Mutating a minibinder against a beta-lactamase hydrolase-like protein

The target is the bacterial beta-lactamase hydrolase-like protein phosphatase-like domain-containing protein.

Target sequence: MTKSLWMGMVLALSMTTTSLCVATSDFSRALNANLSVSGQMTPEKFKILLQDGFKSVIVNRPDQEAGNTVKVNQLRDIAEKSRVSVIYQPVSSGAISQADVQEFAKYYNELPKPILMVCRSGSRSAALFNQAKAQGLIHE

Starting binder: DEEERKRRLRDEAERYLRQAERAGEERGFTPAMLRVEGAMWDVDRAIDTGASLFSLQIALARLIRELKRLAAQQ

Co-folded model of the target and the binder:
Amino acid sequence: MTKSLWMGMVLALSMTTTSLCVATSDFSRALNANLSVSGQMTPEKFKILLQDGFKSVIVNRPDQEAGNTVKVNQLRDIAEKSRVSVIYQPVSSGAISQADVQEFAKYYNELPKPILMVCRSGSRSAALFNQAKAQGLIHE
Amino acid sequence: DEEERKRRLRDEAERYLRQAERAGEERGFTPAMLRVEGAMWDVDRAIDTGASLFSLQIALARLIRELKRLAAQQ
């Protein structure tokens, strides 16, 4: 009697795991349902990510940072066609301040979700989120 | 001393991070570049979290290895 139930449950779990093809988001990494991070953009990568349905973008990489060849105004020009806001919050690598965390928390709480954050690799953006979350500053 | 070793390692890491970025601009979305991107994230994370010298050395070694593998495919 119980043996037929466990076979059905196994098949159902197999079916539901296919919906986790998160590999299509190889260009971004979700931190929660409302926020993803990504590394340096090209115009092509950014256009693909905007098709994923992000409503807001926060750019954490300073335009003047060495190696940054795609500036925030280029990203804004691309995003305007999709009516997506691009916020410039530059944060230097290895130099995240409490003021940066508080400023990010204000953006997170006010901006339309889902949010895409962009820096060199996504690490700086993730640190802002994790610190704001740990301090209780954001409404998840 | 240890602080000078950390500074030199951070400078070396920044040079390889810049090299990885240029490779990405030239090659776009490939499986090899995704591995390089993952290694870059590990290096940046070590910098952004104040990880130990050893942890940064390990992360940087991975980035250098992935860059060499990418170059060998040319």
């Amino acid at each position: 009697m119980t043996k037929s139930l466990w076979m059905g449950m196994v098949l159902a779990l197999s079916m539901t795991t296919t919906s986790l093809c998160v590999a299509t988001s190889d260009f971004s990494r979700a931190l929660n349902a409302n926020l993803s991070v990504s590394g340096q953009m090209t115009p092509e990568k950014f256009k693909i990510l905007l098709q994923d349905g992000f409503k807001s973008v926060i750019v954490n990489r300073p335009d003047q940072e060495a190696g940054n060849t795609v500036k925030v105004n280029q990203l804004r020009d691309i995003a305007e066609k999709s009516r997506v806001s691009v916020i410039y919050q530059p944060v230097s690598s290895g130099a995240i301040s409490q003021a940066d965390v508080q400023e990010f928390a204000k953006y997170y709480n006010e901006l339309p979700k889902p949010i895409l954050m962009v820096c060199r690799s996504g690490s700086r953006s993730a640190a802002l989120f994790n610190q704001a979350k740990a301090q209780g500053l954001i409404h998840e | 001393d240890e602080e000078e070793r950390k500074r030199r390692l951070r400078d070396e890491a920044e040079r390889y991070l810049r090299q990885a970025e240029r490779a990405g601009e030239e090659r776009g979305f490939t499986p090899a570049m995704l591995r390089v991107e993952g290694a870059m994230w590990d290096v940046d994370r070590a910098i952004d979290t104040g990880a130990s010298l050893f942890s940064l050395q390990i992360a940087l070694a991975r980035l250098i290895r992935e860059l060499k593998r990418l170059a060998a495919q040319q």

Every structure and change in binding described here is a computed prediction, not a laboratory measurement.

1. Binder E21 forms a salt bridge with target R61 and rests against R120, while binder D44 pairs with R120 and hydrogen-bonds to target S121. Can you tell me what E21N/D44W does to affinity? Prediction: It lowers it sharply, and no reliable complex emerges. Removing two acids that face arginines is the likely cause. The starting binder remains the working design.

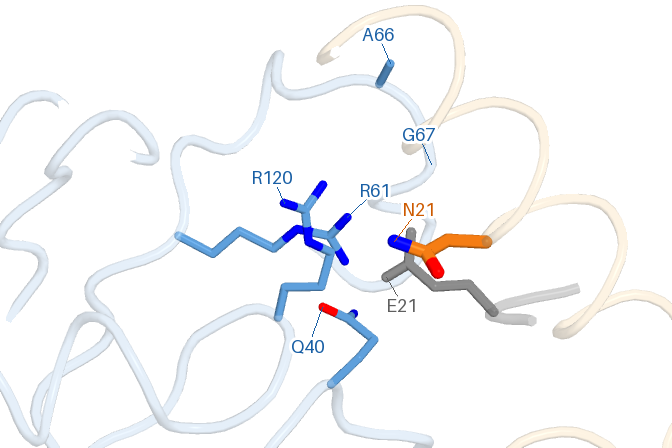
E21N overlaid on the starting pose, with the old side chain gray, the new one orange and target residues, including R61 and R120, blue. Each close-up shows one of several predicted models, with close polar atoms joined by dashes; the text counts only contacts that most of the models share.

2. Binder E37 has no lasting contact, but D48 hydrogen-bonds to target S123 and the backbone of G94 and R124. Is the E37D/D48A variant going to bind worse? Prediction: Yes, far worse, with no dependable placement. Alanine cannot make those side-chain bonds, which casts suspicion on D48A without isolating it.

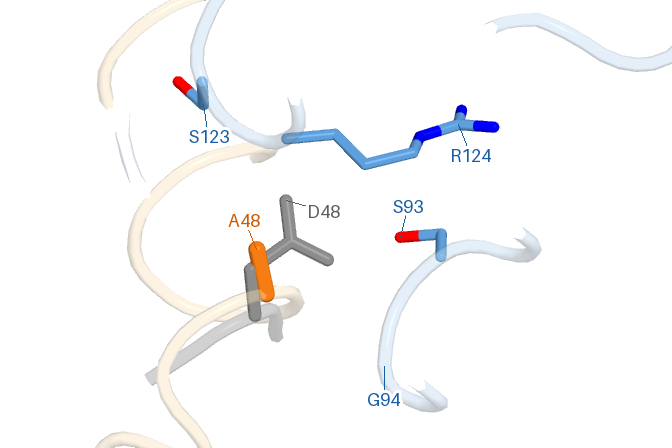
D48A beside target G94, S123 and R124.

3. Binder W41 lies against target R29 and S121 through S123, and D44 holds target R120 and S121. Would W41E/D44Y be a step backward? Prediction: Yes, binding worsens greatly. The binder finds no convincing position, plausibly because it loses a broad aromatic surface and a salt bridge together.

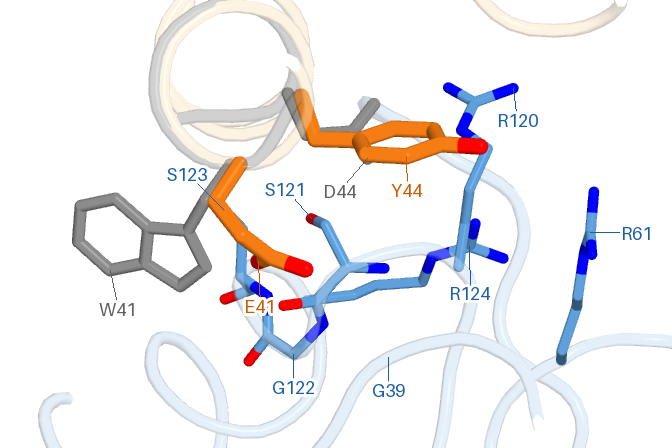
W41E/D44Y overlaid near target R120, S121, G122 and S123.

4. F29, in a binder loop, leans on target F27 and K45, while binder F54 makes no regular contact. What does F29R/F54E do to affinity? Prediction: It raises it greatly, giving a new working design. The arginine lies against target D26 and F27 and hydrogen-bonds to the D26 backbone, and binder E21 gains a backbone hydrogen bond with target Q40. These bonds may help, though F54E could contribute indirectly.

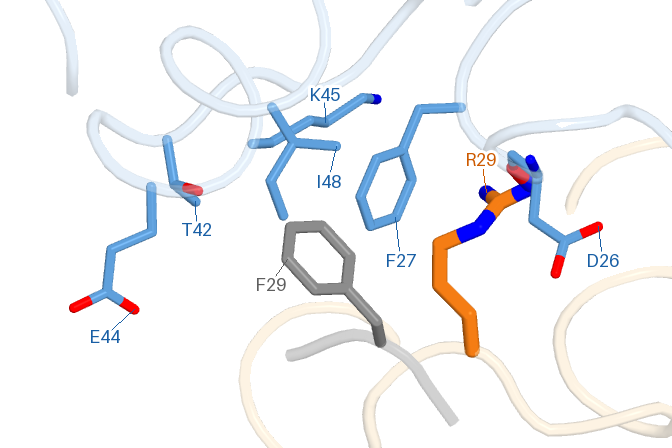
F29R beside target D26, F27 and K45.

5. Binder L17 rests on target R120, and E21 now engages target Q40, R61 and R120. Is the L17I/E21N variant going to bind worse? Prediction: Yes, much worse, without a trustworthy complex. Asparagine is shorter than glutamate and uncharged, so it probably cannot serve R61, and isoleucine's branching may also fit poorly.

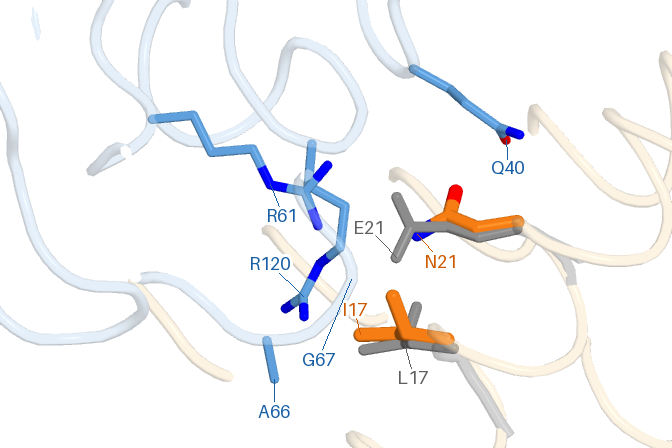
L17I/E21N overlaid near target Q40, R61 and R120.

6. Binder E21 pairs with target R61, and binder R29 meets target D26 and F27. Would E21Q/R29L set this binder back? Prediction: Yes, severely, leaving its placement uncertain. Glutamine keeps glutamate's length, so the missing charge may matter, but leucine also gives up the loop's side-chain hydrogen bond.

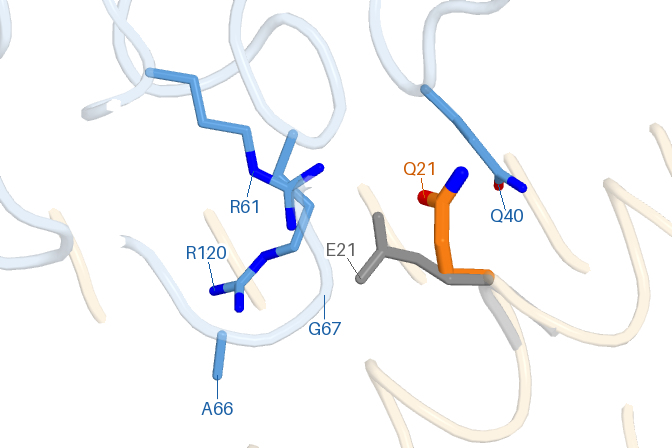
E21Q overlaid near target Q40, R61 and R120.

7. Binder R18 lies against target A66 and G67, while binder G38 has no consistent partner. Can you tell me what R18L/G38D does to affinity? Prediction: It raises it, and both mutations join the working design. L18 only grazes that target loop, but D38 forms a salt bridge with target R29. The new charge pair seems the likelier source of the gain.

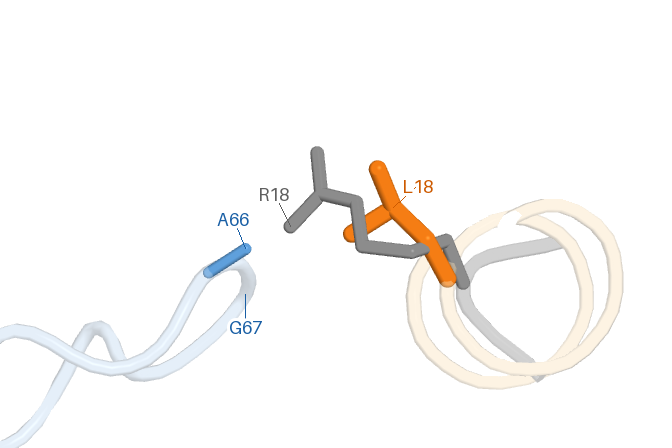
R18L beside target A66 and G67.

8. Binder R29 touches target F27 and bonds to the D26 backbone, while binder E37 still lacks a partner. Is the R29F/E37Y variant going to bind worse? Prediction: No, far better, and it becomes the working design. F29 returns to target F27 and K45, Y37 rests on target Q40 and hydrogen-bonds to it, and binder L34 settles against target V22 and D26. Since step 4 improves while removing F29, the tyrosine is the more plausible contributor.

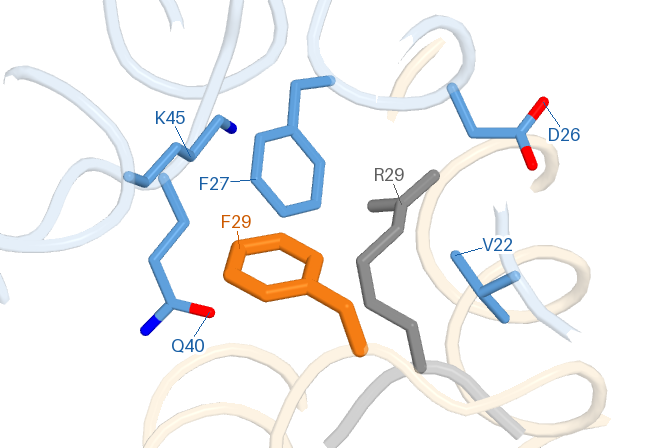
R29F beside target D26, F27 and K45.

9. Binder E21 contacts target Q40, R61, G67 and R120, whereas binder I47 just brushes target S93, G94 and R120. Would E21F/I47S be a step backward? Prediction: Yes, a long one, with no credible bound arrangement. Phenylalanine cannot replace the salt bridge, and serine may weaken the binder's own helix packing.

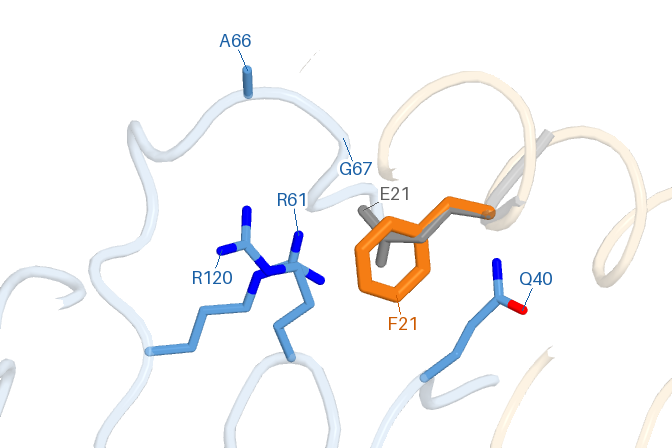
E21F overlaid near target Q40, R61, G67 and R120.

10. Binder E25 skims target Q40, G67 and T69, and binder P31 sits against target V22. What does E25A/P31G do to affinity? Prediction: It leaves it about unchanged, and the working design stays. A25 still skims Q40, while neither G31 nor binder L34 holds on to V22, suggesting that this contact is dispensable here.

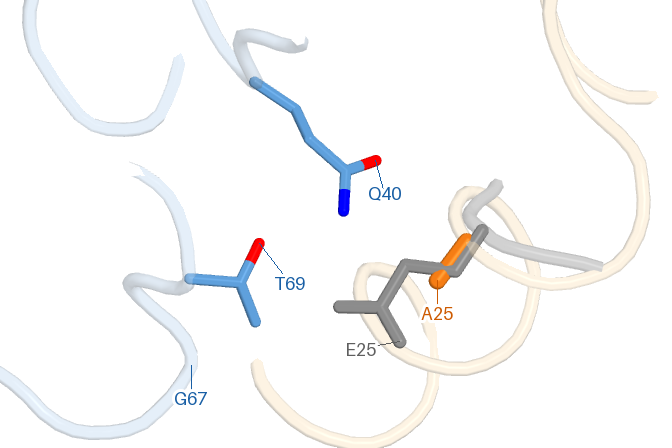
E25A beside target Q40, G67 and T69.

11. Binder E14 forms a salt bridge with target R120, and L34 covers target V22 and D26. Is the E14Y/L34N variant going to bind worse? Prediction: Yes, far worse. Neither new residue keeps a contact. Binder R10 loses its bond to target S93, and D44 its packing against target S121. Binder M40 now meets R120, apparently too little to replace a charge pair and a nonpolar contact.

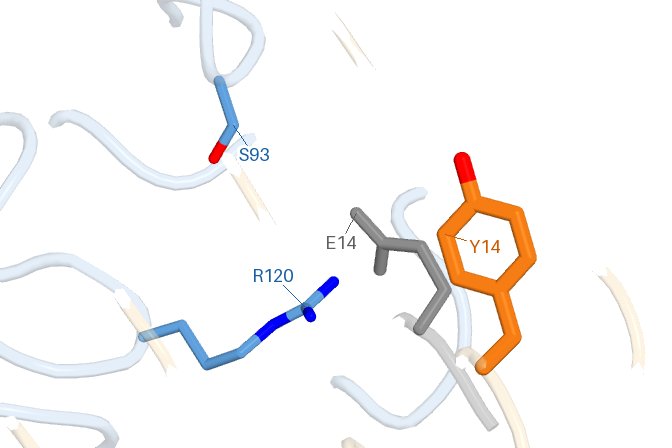
E14Y beside target S93 and R120.

12. Binder L34 touches target V22 and D26, and Y37 hydrogen-bonds to target Q40. Would L34I/Y37F lose ground? Prediction: Yes, a great deal, and no reliable complex forms. Phenylalanine lacks tyrosine's hydroxyl and isoleucine branches closer to the backbone than leucine, so either could disturb the fit.

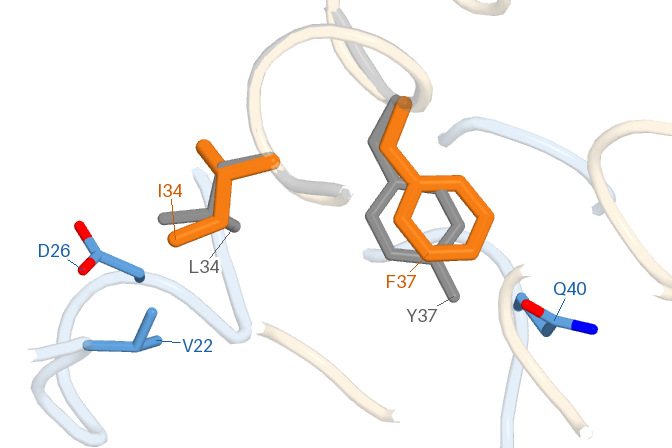
L34I/Y37F overlaid near target V22, D26 and Q40.

13. Binder R10 hydrogen-bonds to the backbone of target S93, and L18 grazes target A66 and G67. Can you tell me what R10L/L18F does to affinity? Prediction: It changes little, and neither mutation is kept. L10 lets go of S93, but the larger F18 reaches A66 and G67 fully. Binder R22 takes over from E21 against G67, and E25 bonds to target T69. Gains and losses may cancel.

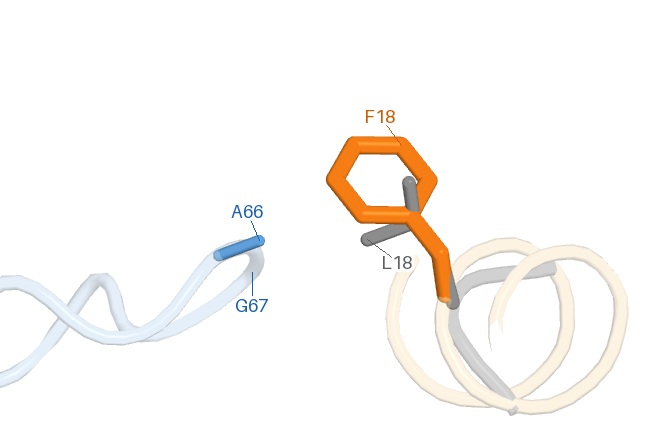
L18F beside target A66 and G67.

14. Binder G24 lightly touches target Q40, while D44 engages target R120 and S121. Is the G24N/D44T variant going to bind worse? Prediction: Yes, much worse, with no settled position. Threonine can hydrogen-bond but offers R120 no charge, and a side chain at position 24 may crowd Q40.

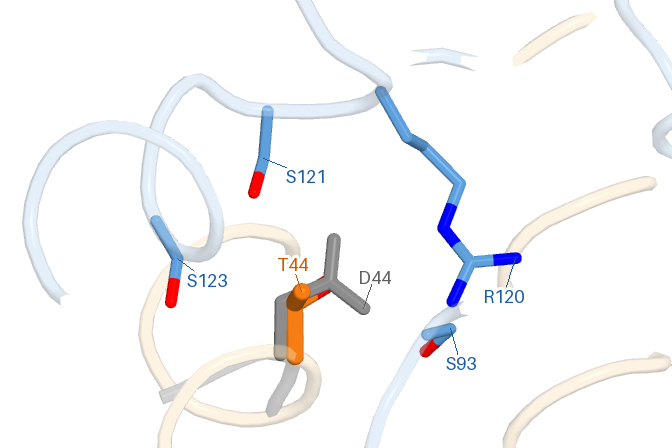
D44T overlaid near target R120, S121 and S123.

15. Binder Y37 bonds to target Q40, and R45 uses its backbone to bond to target S123. Would Y37F/R45K be a step backward? Prediction: Yes, binding worsens greatly. K45 preserves the backbone bond, but F37 only brushes target R29 and Q40, and binder L34 leaves target V22 and D26. Together with step 12, this points to the tyrosine hydroxyl, although Y37F is never tested alone.

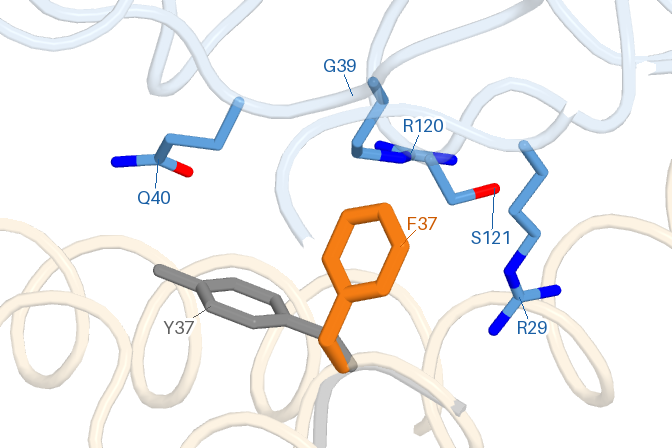
Y37F beside target R29 and Q40.

16. Binder R10 bonds to the target S93 backbone, and E25 skims target Q40, G67 and T69. What does R10N/E25A do to affinity? Prediction: It lowers it sharply. N10 has no lasting contact, A25 grazes Q40, and binder L34 loses target V22. Similar losses are tolerated separately in steps 10 and 13, so the contacts do not readily explain this drop.

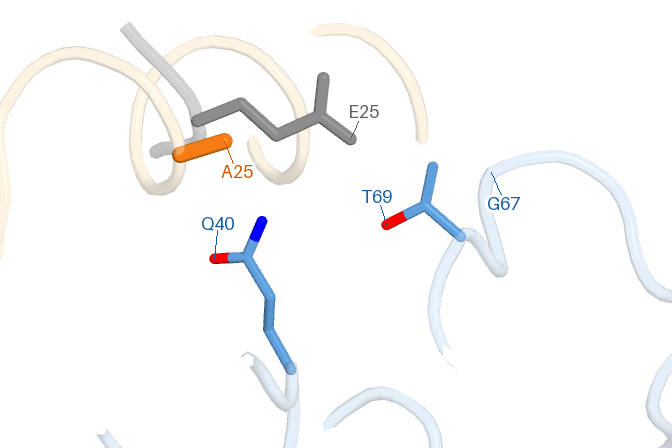
E25A beside target Q40, G67 and T69.

17. Binder L17 rests on target R120, and D48 bonds to target G94, S123 and R124. Is the L17Q/D48Q variant going to bind worse? Prediction: Yes, far worse. The binder sits differently, with Q17 hydrogen-bonded to target K47 and Q48 against target E103. The original site probably suits a nonpolar residue at 17, a short acid at 48, or both.

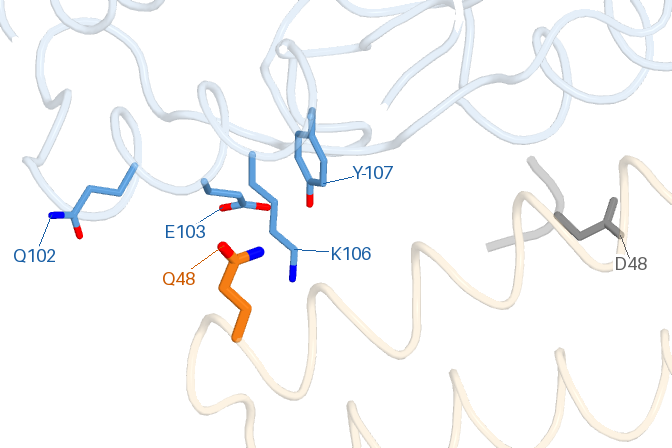
D48Q, with the two binders overlaid, near target Q102, E103, K106 and Y107.

18. Binder D44 holds target R120 and S121, one helical turn from where D48 meets target G94, S123 and R124. Would D44E/D48P set this binder back? Prediction: Yes, badly, and no convincing complex appears. Proline removes the acid's hydrogen bonds and may distort the helix, so we cannot tell whether glutamate alone would serve at 44.

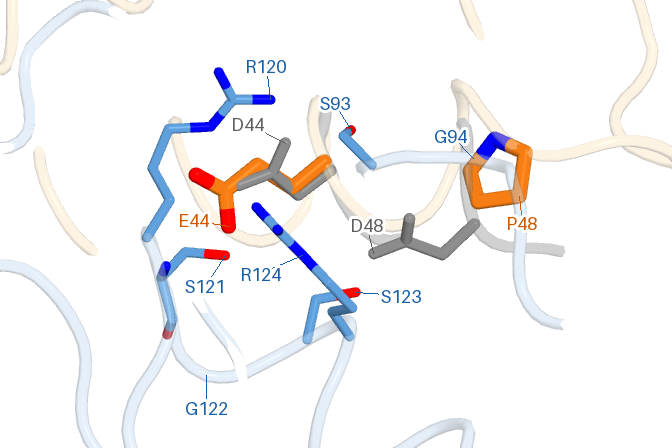
D44E/D48P overlaid near target G94, R120, S121, S123 and R124.

The best design overall comes from step 8. It carries R18L/E37Y/G38D/F54E, with F29 restored, and is predicted to bind far better than the starting binder, through a confidently modelled interface.

Final binder: DEEERKRRLRDEAERYLLQAERAGEERGFTPAMLRVYDAMWDVDRAIDTGASLESLQIALARLIRELKRLAAQQ

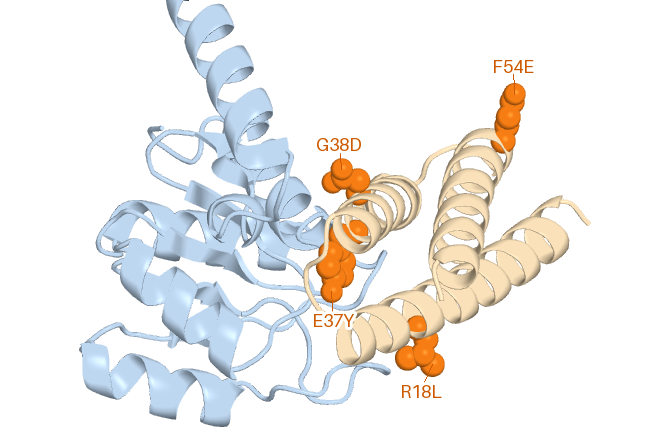
The whole final complex, with the target pale blue, the binder pale orange and side chains that differ from the start as orange spheres.

So what does this target want from a binder? The predictions favor acids facing its arginines: binder E14 and D44 at target R120, E21 at target R61, and D38 at target R29. They also favor a short acid at binder position 48, where it can hydrogen-bond to target S123 and the backbone of G94 and R124.

Around these charges, the favored binder places a broad aromatic, W41, over target S121 through S123, and a hydroxyl-bearing ring, Y37, at target Q40. Leucines supply packing, with L17 against target R120 and L34 against target V22 and D26. Binder position 29 appears in improved designs as either phenylalanine or arginine, and positions 18 and 31 seem tolerant.

The predictions argue against neutralizing the interface acids, making the packing residues polar, removing the Y37 hydroxyl, putting proline at 48, or trimming R10 and E25 together. Because every step changes two residues, each of these preferences remains an inference from paired mutations.